The target is human lysosomal thioesterase PPT2: SYKPVIVVHGLFDSSYSFRHLLEYINETHPGTVVTVLDLFDGRESLRPLWEQVQGFREAVVPIMAKAPQGVHLICYSQGGLVCRALLSVMDDHNVDSFISLSSPQMGQYGDTDYLKWLFPTSMRSNLYRICYSPWGQEFSICNYWHDPHHDDLYLNASSFLALINGERDHPNATVWRKNFLRVGHLVLIGGPDDGVITPWQSSFFGFYDANETVLEMEEQLVYLRDSFGLKTLLARGAIVRCPMAGISHTAWHSNRTLYETCIEPWLS

The starting antibody Fv, numbered sequentially along each chain: VH: QVQLVQSGAEVKKPGSSVKVSCKASGGTFSNYAISWVRQAPGQGLEYLGYIIPIYGTANYNEKFKGRVTITADKSTSTAYMELSSLRSEDTAVYYCARGSKYFDSTPYYMDVWGQGTMVTVSS VL: DVVMTQSPLSLPVTLGQPASISCRSSQSLVHSDGNTYLYWFQQRPGQSPRRLIYKVSNRDSGVPDRFSGSGSGTDFTLKISRVEAEDVGVYYCMQGTYWPPTFGQGTKLEIK

The predicted pose of the binder on its target:
């Protein structure tokens, strides 16, 4: 039989968004138990990411306990950051495949309708003034805001991303790395036509330097220092990169070709 | 400076296929999107699709989905566009153009264009 | 698809006089990265298109300063301050913010 699958949604999202993904899994892996976690829906997805990690942790424990052979995670957009932090803080997780669907893994530096709704007069060049304040860090979007022109403020103020990336010292960093490395496969999915994740290469742990030139994963300090295990995972052959053109941000979980190419092979 | 040189003109029968090549010289190839655009005689420009050679990732305008295939050979710095099930309305000049580096927000920059390849579909 | 509408479609101009070409998009072209991916191309008779302007107002290398681009949101303009004989051809706007990229119908500039 197939390992159970746990699905974690993104910003302003809910469990209903994954109905097509559920259909695809049922067709190719009949009998698979799939749980789409119905937590922090809609506006609740703006709560601090550490708060969300705690809630999702509580929800996954009984699912993992019932499946000693392991589980798979499929995590969409903001949900991919929640899942990565989850894998770091849980010393007892049994995740085989961590499948990241167009998640801003190295952060976000792009204007979106959601940011304009929250901060209507702000632009990406000045949003650091809001996001890198204690008040701003109470919003999930700001927890992974990564302004390449204010790296000193990011490193100082980020309550979430700089910590789980090992960019700022933390007493638990060694344990978090050990826990994350217990994952069987890290499957990174994204593409140039996403339209929201900026740069889109953030889904593959790429990101802007100070000149807004994108550096690939292997050029990032967090990779080179192996701060949370990326270099070790790549050397182990555990990182799968599955880019796909032509998919907009809201379509990753409802595209059959994407599912068959990038997701299905990893749902053993 | 980068130059894009395309294969020569072709005359094809309806129902057949055509494969147009686009060779890049004088610059890096794999890091840039290569776009394909066509222009029917006396008409405007129509975007077909692109490929990002370093990833092998291609995307196609839905209008041509199922009939167009875009590929690349990094070792020869050459992109290819193949159009199948040709019709008389596919008679056009087909251009390749260098798009943005795959690091940019969009791949559609098209700063350097090939000379064009005339494809004539007639019985 | 984003519809790009150019006006005029035919533009006869006296040598040395200004010319102005309008391009309107069916939706805002402002990308999440703050840029507006609006381009202008020139196609001289018998030649491949040549990019003149990228991201609304930036001239490409080798493009004369008599060409200028402006606009925002959905409304864009290409201006030629003093038309010269070599400017004869068809001018296209294109948006690159949304998939698929789409072109305007073209504006044929002629010397009268």

All structures and effects on binding described here come from computation, not experiment.

## Mutant 1

Introduced into the starting design, VH I54→E/T57→I/Y102→W produces no net change in predicted binding. Neither version settles into a reliable pose on PPT2, so there are no contacts to interpret. The starting sequence remains the working design.

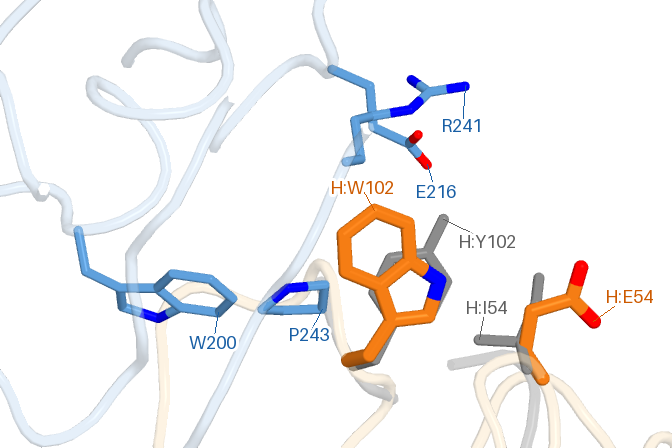
VH Y102→W/I54→E near target W200, E216, R241 and P243, with the old binder laid onto the new pose, old side chains gray, new ones orange and target residues blue. In every panel, a dashed line is a polar contact in that particular model; some don't hold up in repeat predictions, and the text doesn't count them.

## Mutant 2

The VH S105→W/VL Y98→H mutant's modelled grip is tighter than before, and it becomes the working design. A defined pose emerges, yet neither new side chain touches the target consistently, so the contacts leave the gain unexplained.

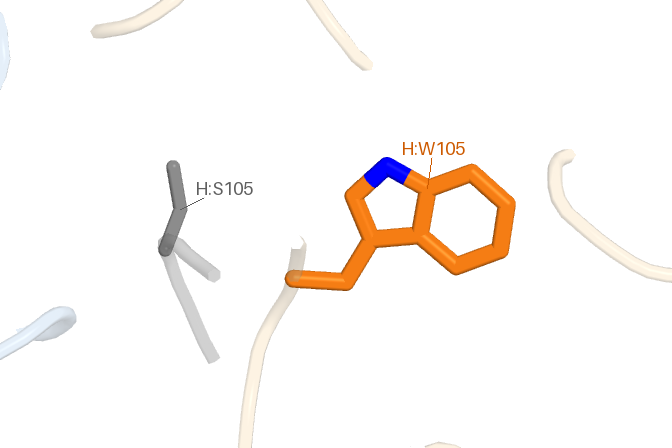
VH S105→W, with the old binder laid onto the new pose and no target residue near enough to draw.

## Mutant 3

Should the binder carry VH I52→F/Y102→F/F103→M/VL T97→H, its affinity is expected to fall. In the working design, VH Y102 rests on target P243, while VH F103 lies against target Q201 and E216 and makes a backbone hydrogen bond to Q201. VH I52 and VL T97 only graze the target. The mutant's placement is uncertain, no single substitution can be blamed, and none is kept.

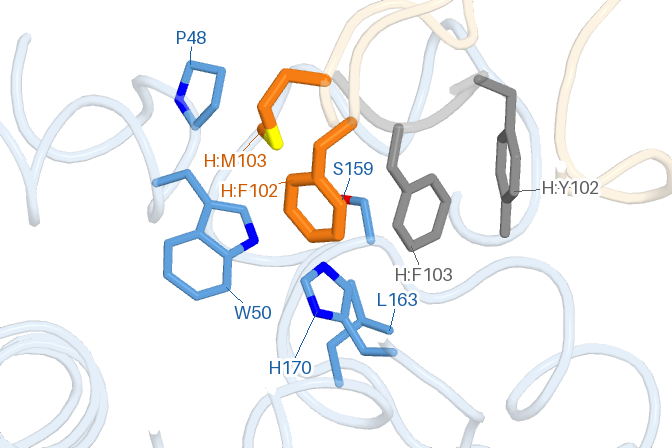
VH F103→M/Y102→F near target P48, W50 and L163, with the old binder overlaid on the new pose.

## Mutant 4

VH I54→E/Y102→W/F103→Y/W105→S/VL H98→Y is compared with the working design. Its predicted binding is far better, and it is carried forward, undoing both substitutions of mutant 2.

Where VH Y102 met only target P243, tryptophan also reaches W200 and F204. Its larger ring plausibly suits this nonpolar patch. VH Y103 keeps the backbone bond to target Q201, VH I52 now rests on P243, and the other new residues make little or no contact. Mutant 1 also had VH W102 but differed at VH 57 and 103, so tryptophan alone does not guarantee a gain.

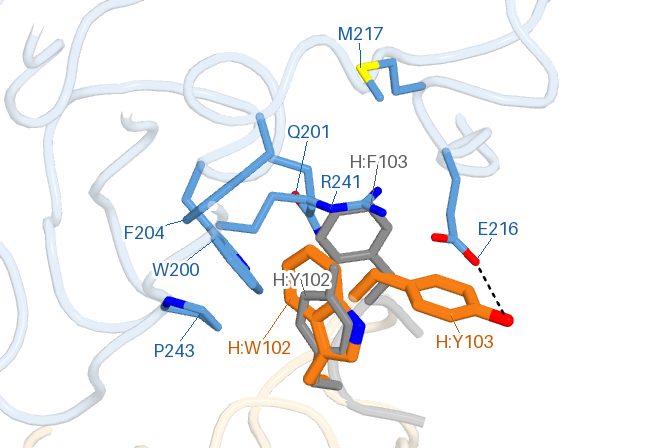
VH F103→Y/Y102→W among target W200, Q201, F204, E216 and P243.

## Mutant 5

Should VH Y103→F/D104→G be adopted, the target is predicted to be held far more weakly. Both original residues hydrogen-bond through their backbones to target Q201. Afterwards neither position does, although VH F103 leans on target F204 and E216. Glycine may make the loop too flexible to present its backbone, though its effect is not isolated. The pair is dropped.

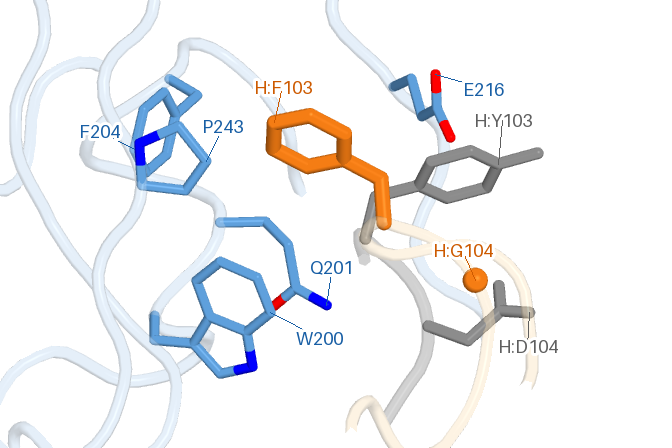
VH Y103→F/D104→G beside target Q201, F204 and E216.

## Mutant 6

Introduced into the working design, VH N59→I/VL H31→M produces a large loss in computed binding. VH N59 and VL H31 hydrogen-bond to the target backbone at A245 and P192, respectively. Their nonpolar replacements cannot donate such bonds, which may be why no dependable pose remains. The working design stands.

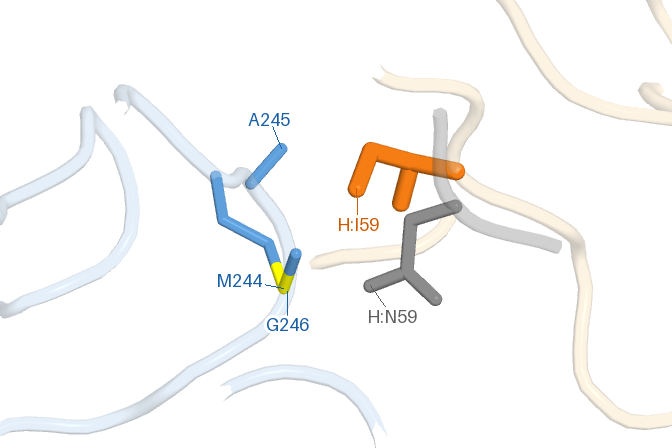
VH N59→I beside target M244, A245 and G246.

## Mutant 7

The VH S100→R/K101→S/Y103→F mutant's predicted grip is far looser, and it is set aside. VH S100 and K101 have no lasting target contact, whereas VH Y103 engages target Q201 and E216. The mutant cannot be placed reliably. A change in loop shape is conceivable, but the contacts do not identify a cause.

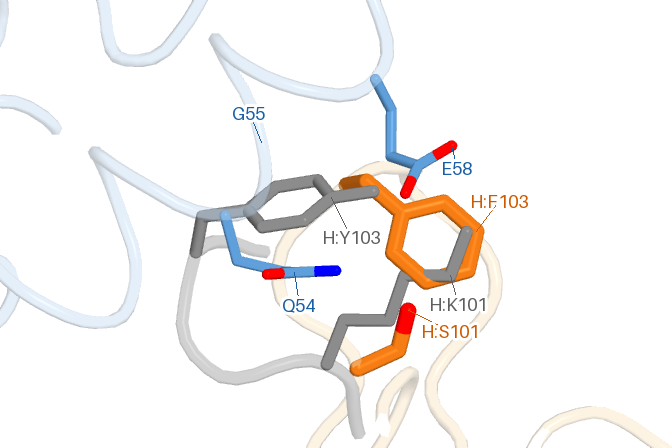
VH Y103→F/K101→S near target Q54, G55 and E58, with the old binder superposed on the new pose.

## Mutant 8

Should the binder carry VH N59→S/Y103→F, its affinity is expected to rise. Serine keeps the hydrogen bond to the backbone of target A245 and also nestles against that residue. Phenylalanine retains the backbone bond to target Q201 and extends its packing from E216 to Q201, V214 and L215, perhaps fitting more closely without the hydroxyl.

Elsewhere, VH Y55 gains a hydrogen bond to target R241, while VH Y50 and VL H31 lose theirs to the target backbone. Both substitutions enter the working design, and their contributions cannot be separated.

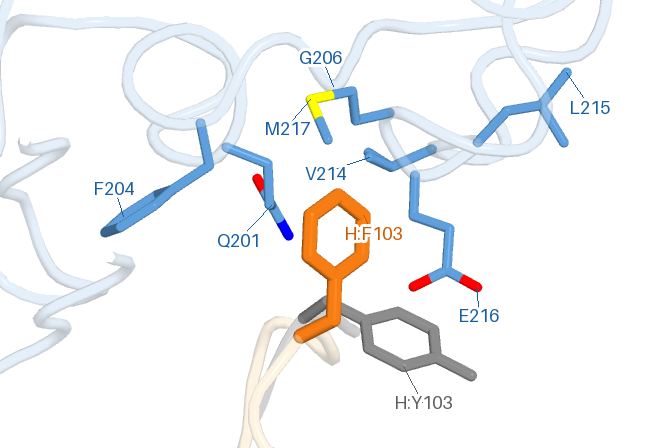
VH Y103→F among target Q201, V214, L215 and E216.

## Mutant 9

VH Y50→W/F103→Y/VL D33→A/W99→K is weighed against the working design. Its computed binding is far worse, and it is discarded. Beforehand, VH Y50 sits on target A245, VL W99 covers D193, A245 and G246, and VL D33 makes only glancing contact. Enlarging one ring and removing another could spoil the fit around A245, but without a trustworthy pose this remains conjecture.

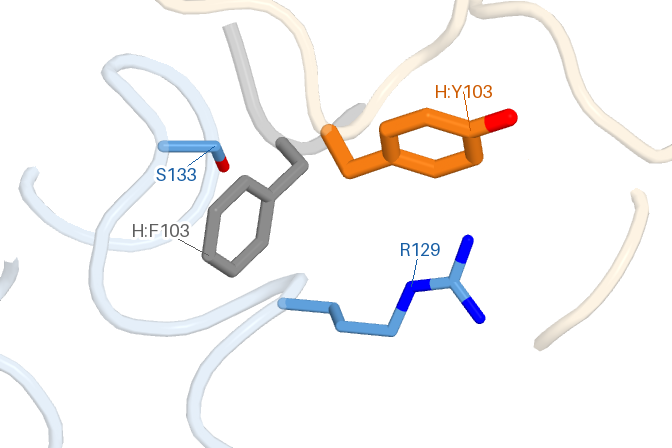
VH F103→Y near target R129 and S133, with the old binder laid onto the new pose.

## Mutant 10

Should VH T57→V/S59→N be adopted, the target is expected to be held far more weakly. The pose becomes uncertain, and the pair is rejected. VH T57 lies against target C242 and P243 and hydrogen-bonds to the P243 backbone. Valine has a similar shape but no hydroxyl. Since VH N59 supports a defined pose in mutant 4, the missing hydroxyl is the likelier culprit, which would also fit the isoleucine in mutant 1.

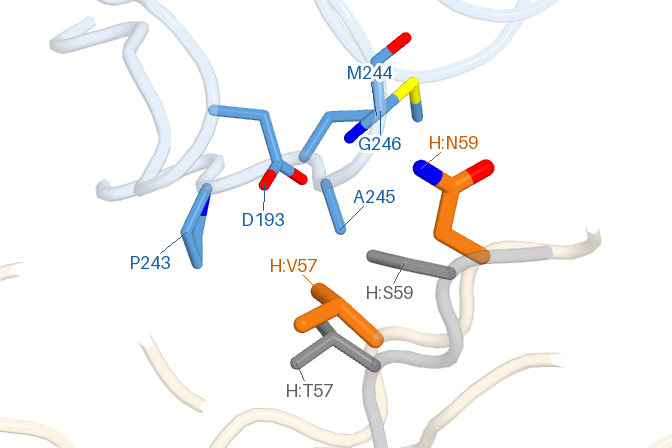
VH T57→V/S59→N near target P243, M244 and A245, with the old binder overlaid on the new pose.

## Mutant 11

Introduced into the working design, VH A58→R/F103→I/Y108→R produces about no net change in predicted binding. VH R108 forms a salt bridge with target D193, which tyrosine only brushed. VH I103 keeps the backbone bond to target Q201 but no longer reaches V214 or L215, and VH 58 stays peripheral. Gains and losses may cancel, and the working design is unchanged.

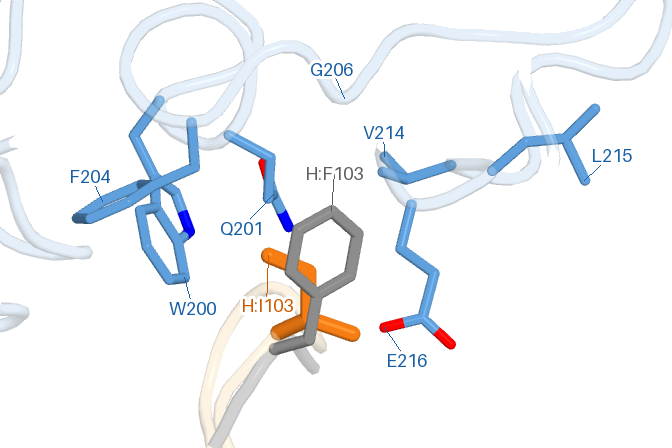
VH F103→I among target Q201, V214, L215 and E216.

## Mutant 12

The VH S59→N/T106→L mutant's modelled grip is looser than before. Leucine adds packing on target P192, while asparagine keeps the bond to the target A245 backbone but loses serine's close fit. Among other shifts, VH Y50 regains its bond to A245, VL W99 leaves that residue, and VH Y55 loses its bond to target R241. This mixed exchange offers no clear cause, and neither substitution is kept.

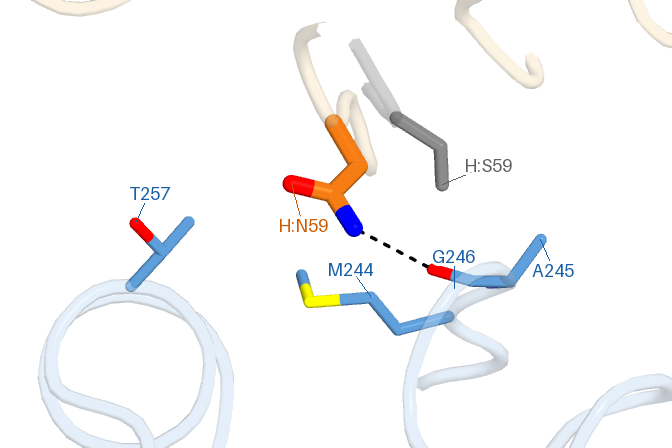
VH S59→N beside target M244, A245, G246 and T257.

## Mutant 13

Should the binder carry VH A33→Y/S59→N/Y109→G/VL H31→R, its affinity is predicted to rise, and this becomes the working design. Where VL H31 skimmed target P192, arginine hydrogen-bonds to that backbone and forms a salt bridge with D193. Its long, positive side chain seems well matched to a neighbouring carbonyl and carboxylate.

VH Y33 newly reaches target A245, VH Y108 settles on D193, and VH 109 stays out of contact. VH N59 again bonds to the A245 backbone. It appears in both gains and losses, which suggests that the accompanying substitutions matter more.

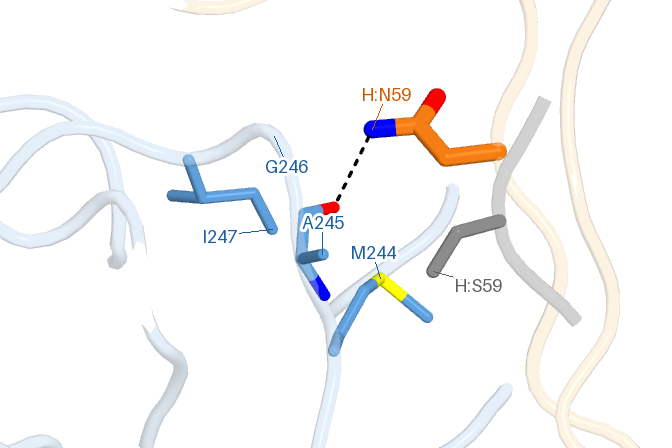
VH S59→N beside target M244, A245, G246 and I247.

## Mutant 14

VH Y50→I/N61→A is compared with the working design. Its predicted binding is better, and both substitutions are kept. Isoleucine gives up tyrosine's hydrogen bond to target A245 but still rests against it. VH N59 gains packing on target M244 and a bond to the G246 backbone, and VH T57 reaches target T261, while VH Y33 and Y108 leave A245.

The smaller side chain may let its neighbours settle closer. Framework position VH 61 has no persistent target contact before or after, though it could contribute indirectly.

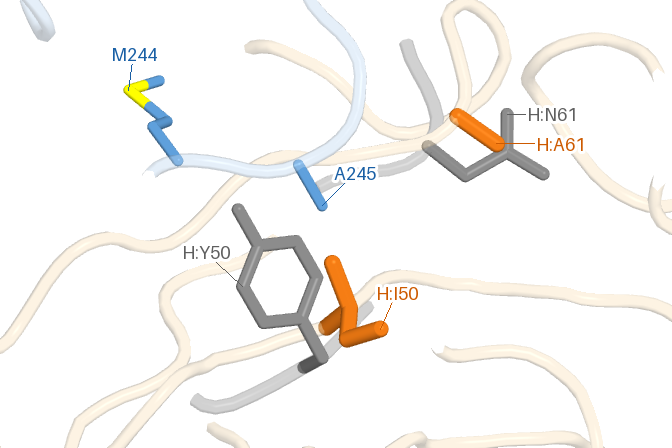
VH Y50→I/N61→A with target M244 and A245.

## Mutant 15

Should VH Y55→I be adopted, the target is predicted to be held about equally tightly. Isoleucine stays on target P243 and trades R241 for C242, while VH T57 loses its packing on P243. This single substitution suggests that a ring is dispensable here, but it offers no advantage, so tyrosine stays.

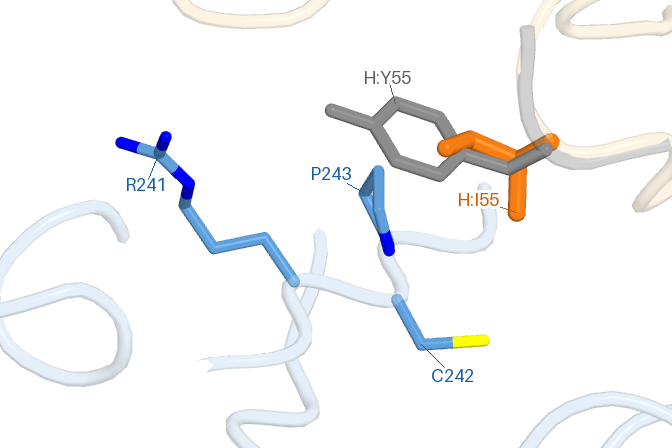
VH Y55→I beside target R241, C242 and P243.

## What PPT2 asks of a binder

The best design overall is mutant 14: VH: QVQLVQSGAEVKKPGSSVKVSCKASGGTFSNYYISWVRQAPGQGLEYLGIIIPEYGTANYAEKFKGRVTITADKSTSTAYMELSSLRSEDTAVYYCARGSKWFDSTPYGMDVWGQGTMVTVSS VL: DVVMTQSPLSLPVTLGQPASISCRSSQSLVRSDGNTYLYWFQQRPGQSPRRLIYKVSNRDSGVPDRFSGSGSGTDFTLKISRVEAEDVGVYYCMQGTYWPPTFGQGTKLEIK

It differs from the start by VH A33→Y/Y50→I/I54→E/N61→A/Y102→W/Y109→G/VL H31→R, and has far better predicted binding and a confidently modelled interface.

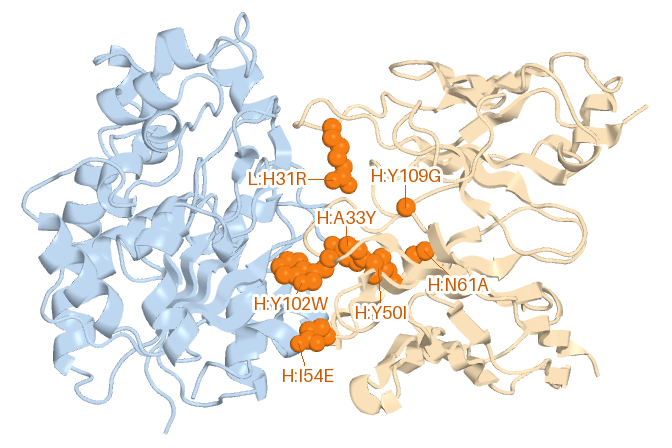
The final complex, with the target pale blue, the binder pale orange and side chains that differ from the start as orange spheres.

The predictions favor a large aromatic at VH 102, where tryptophan spans target W200, F204, R241 and P243. Beside it, VH 103 should offer its backbone to target Q201 and a hydrophobic side chain to the nearby strand. Phenylalanine covers V214 to E216, though tyrosine and isoleucine also fit in some combinations.

Along target P243 to G246, they favor small hydrogen-bonding side chains that meet the backbone: threonine at VH 57 and asparagine or serine at VH 59. Hydrophobic packing from VH 50, 52 and 55 surrounds these. At target P192 and D193, they favor a positive donor such as VL R31, supported by the rings of VH Y33, VH Y108 and VL W99.

The changes to avoid, each seen only alongside other substitutions, are nonpolar residues at VH 57, VH 59 or VL 31, glycine at VH 104, VH S100→R/K101→S, and tryptophan at VH 50 paired with the loss of VL W99.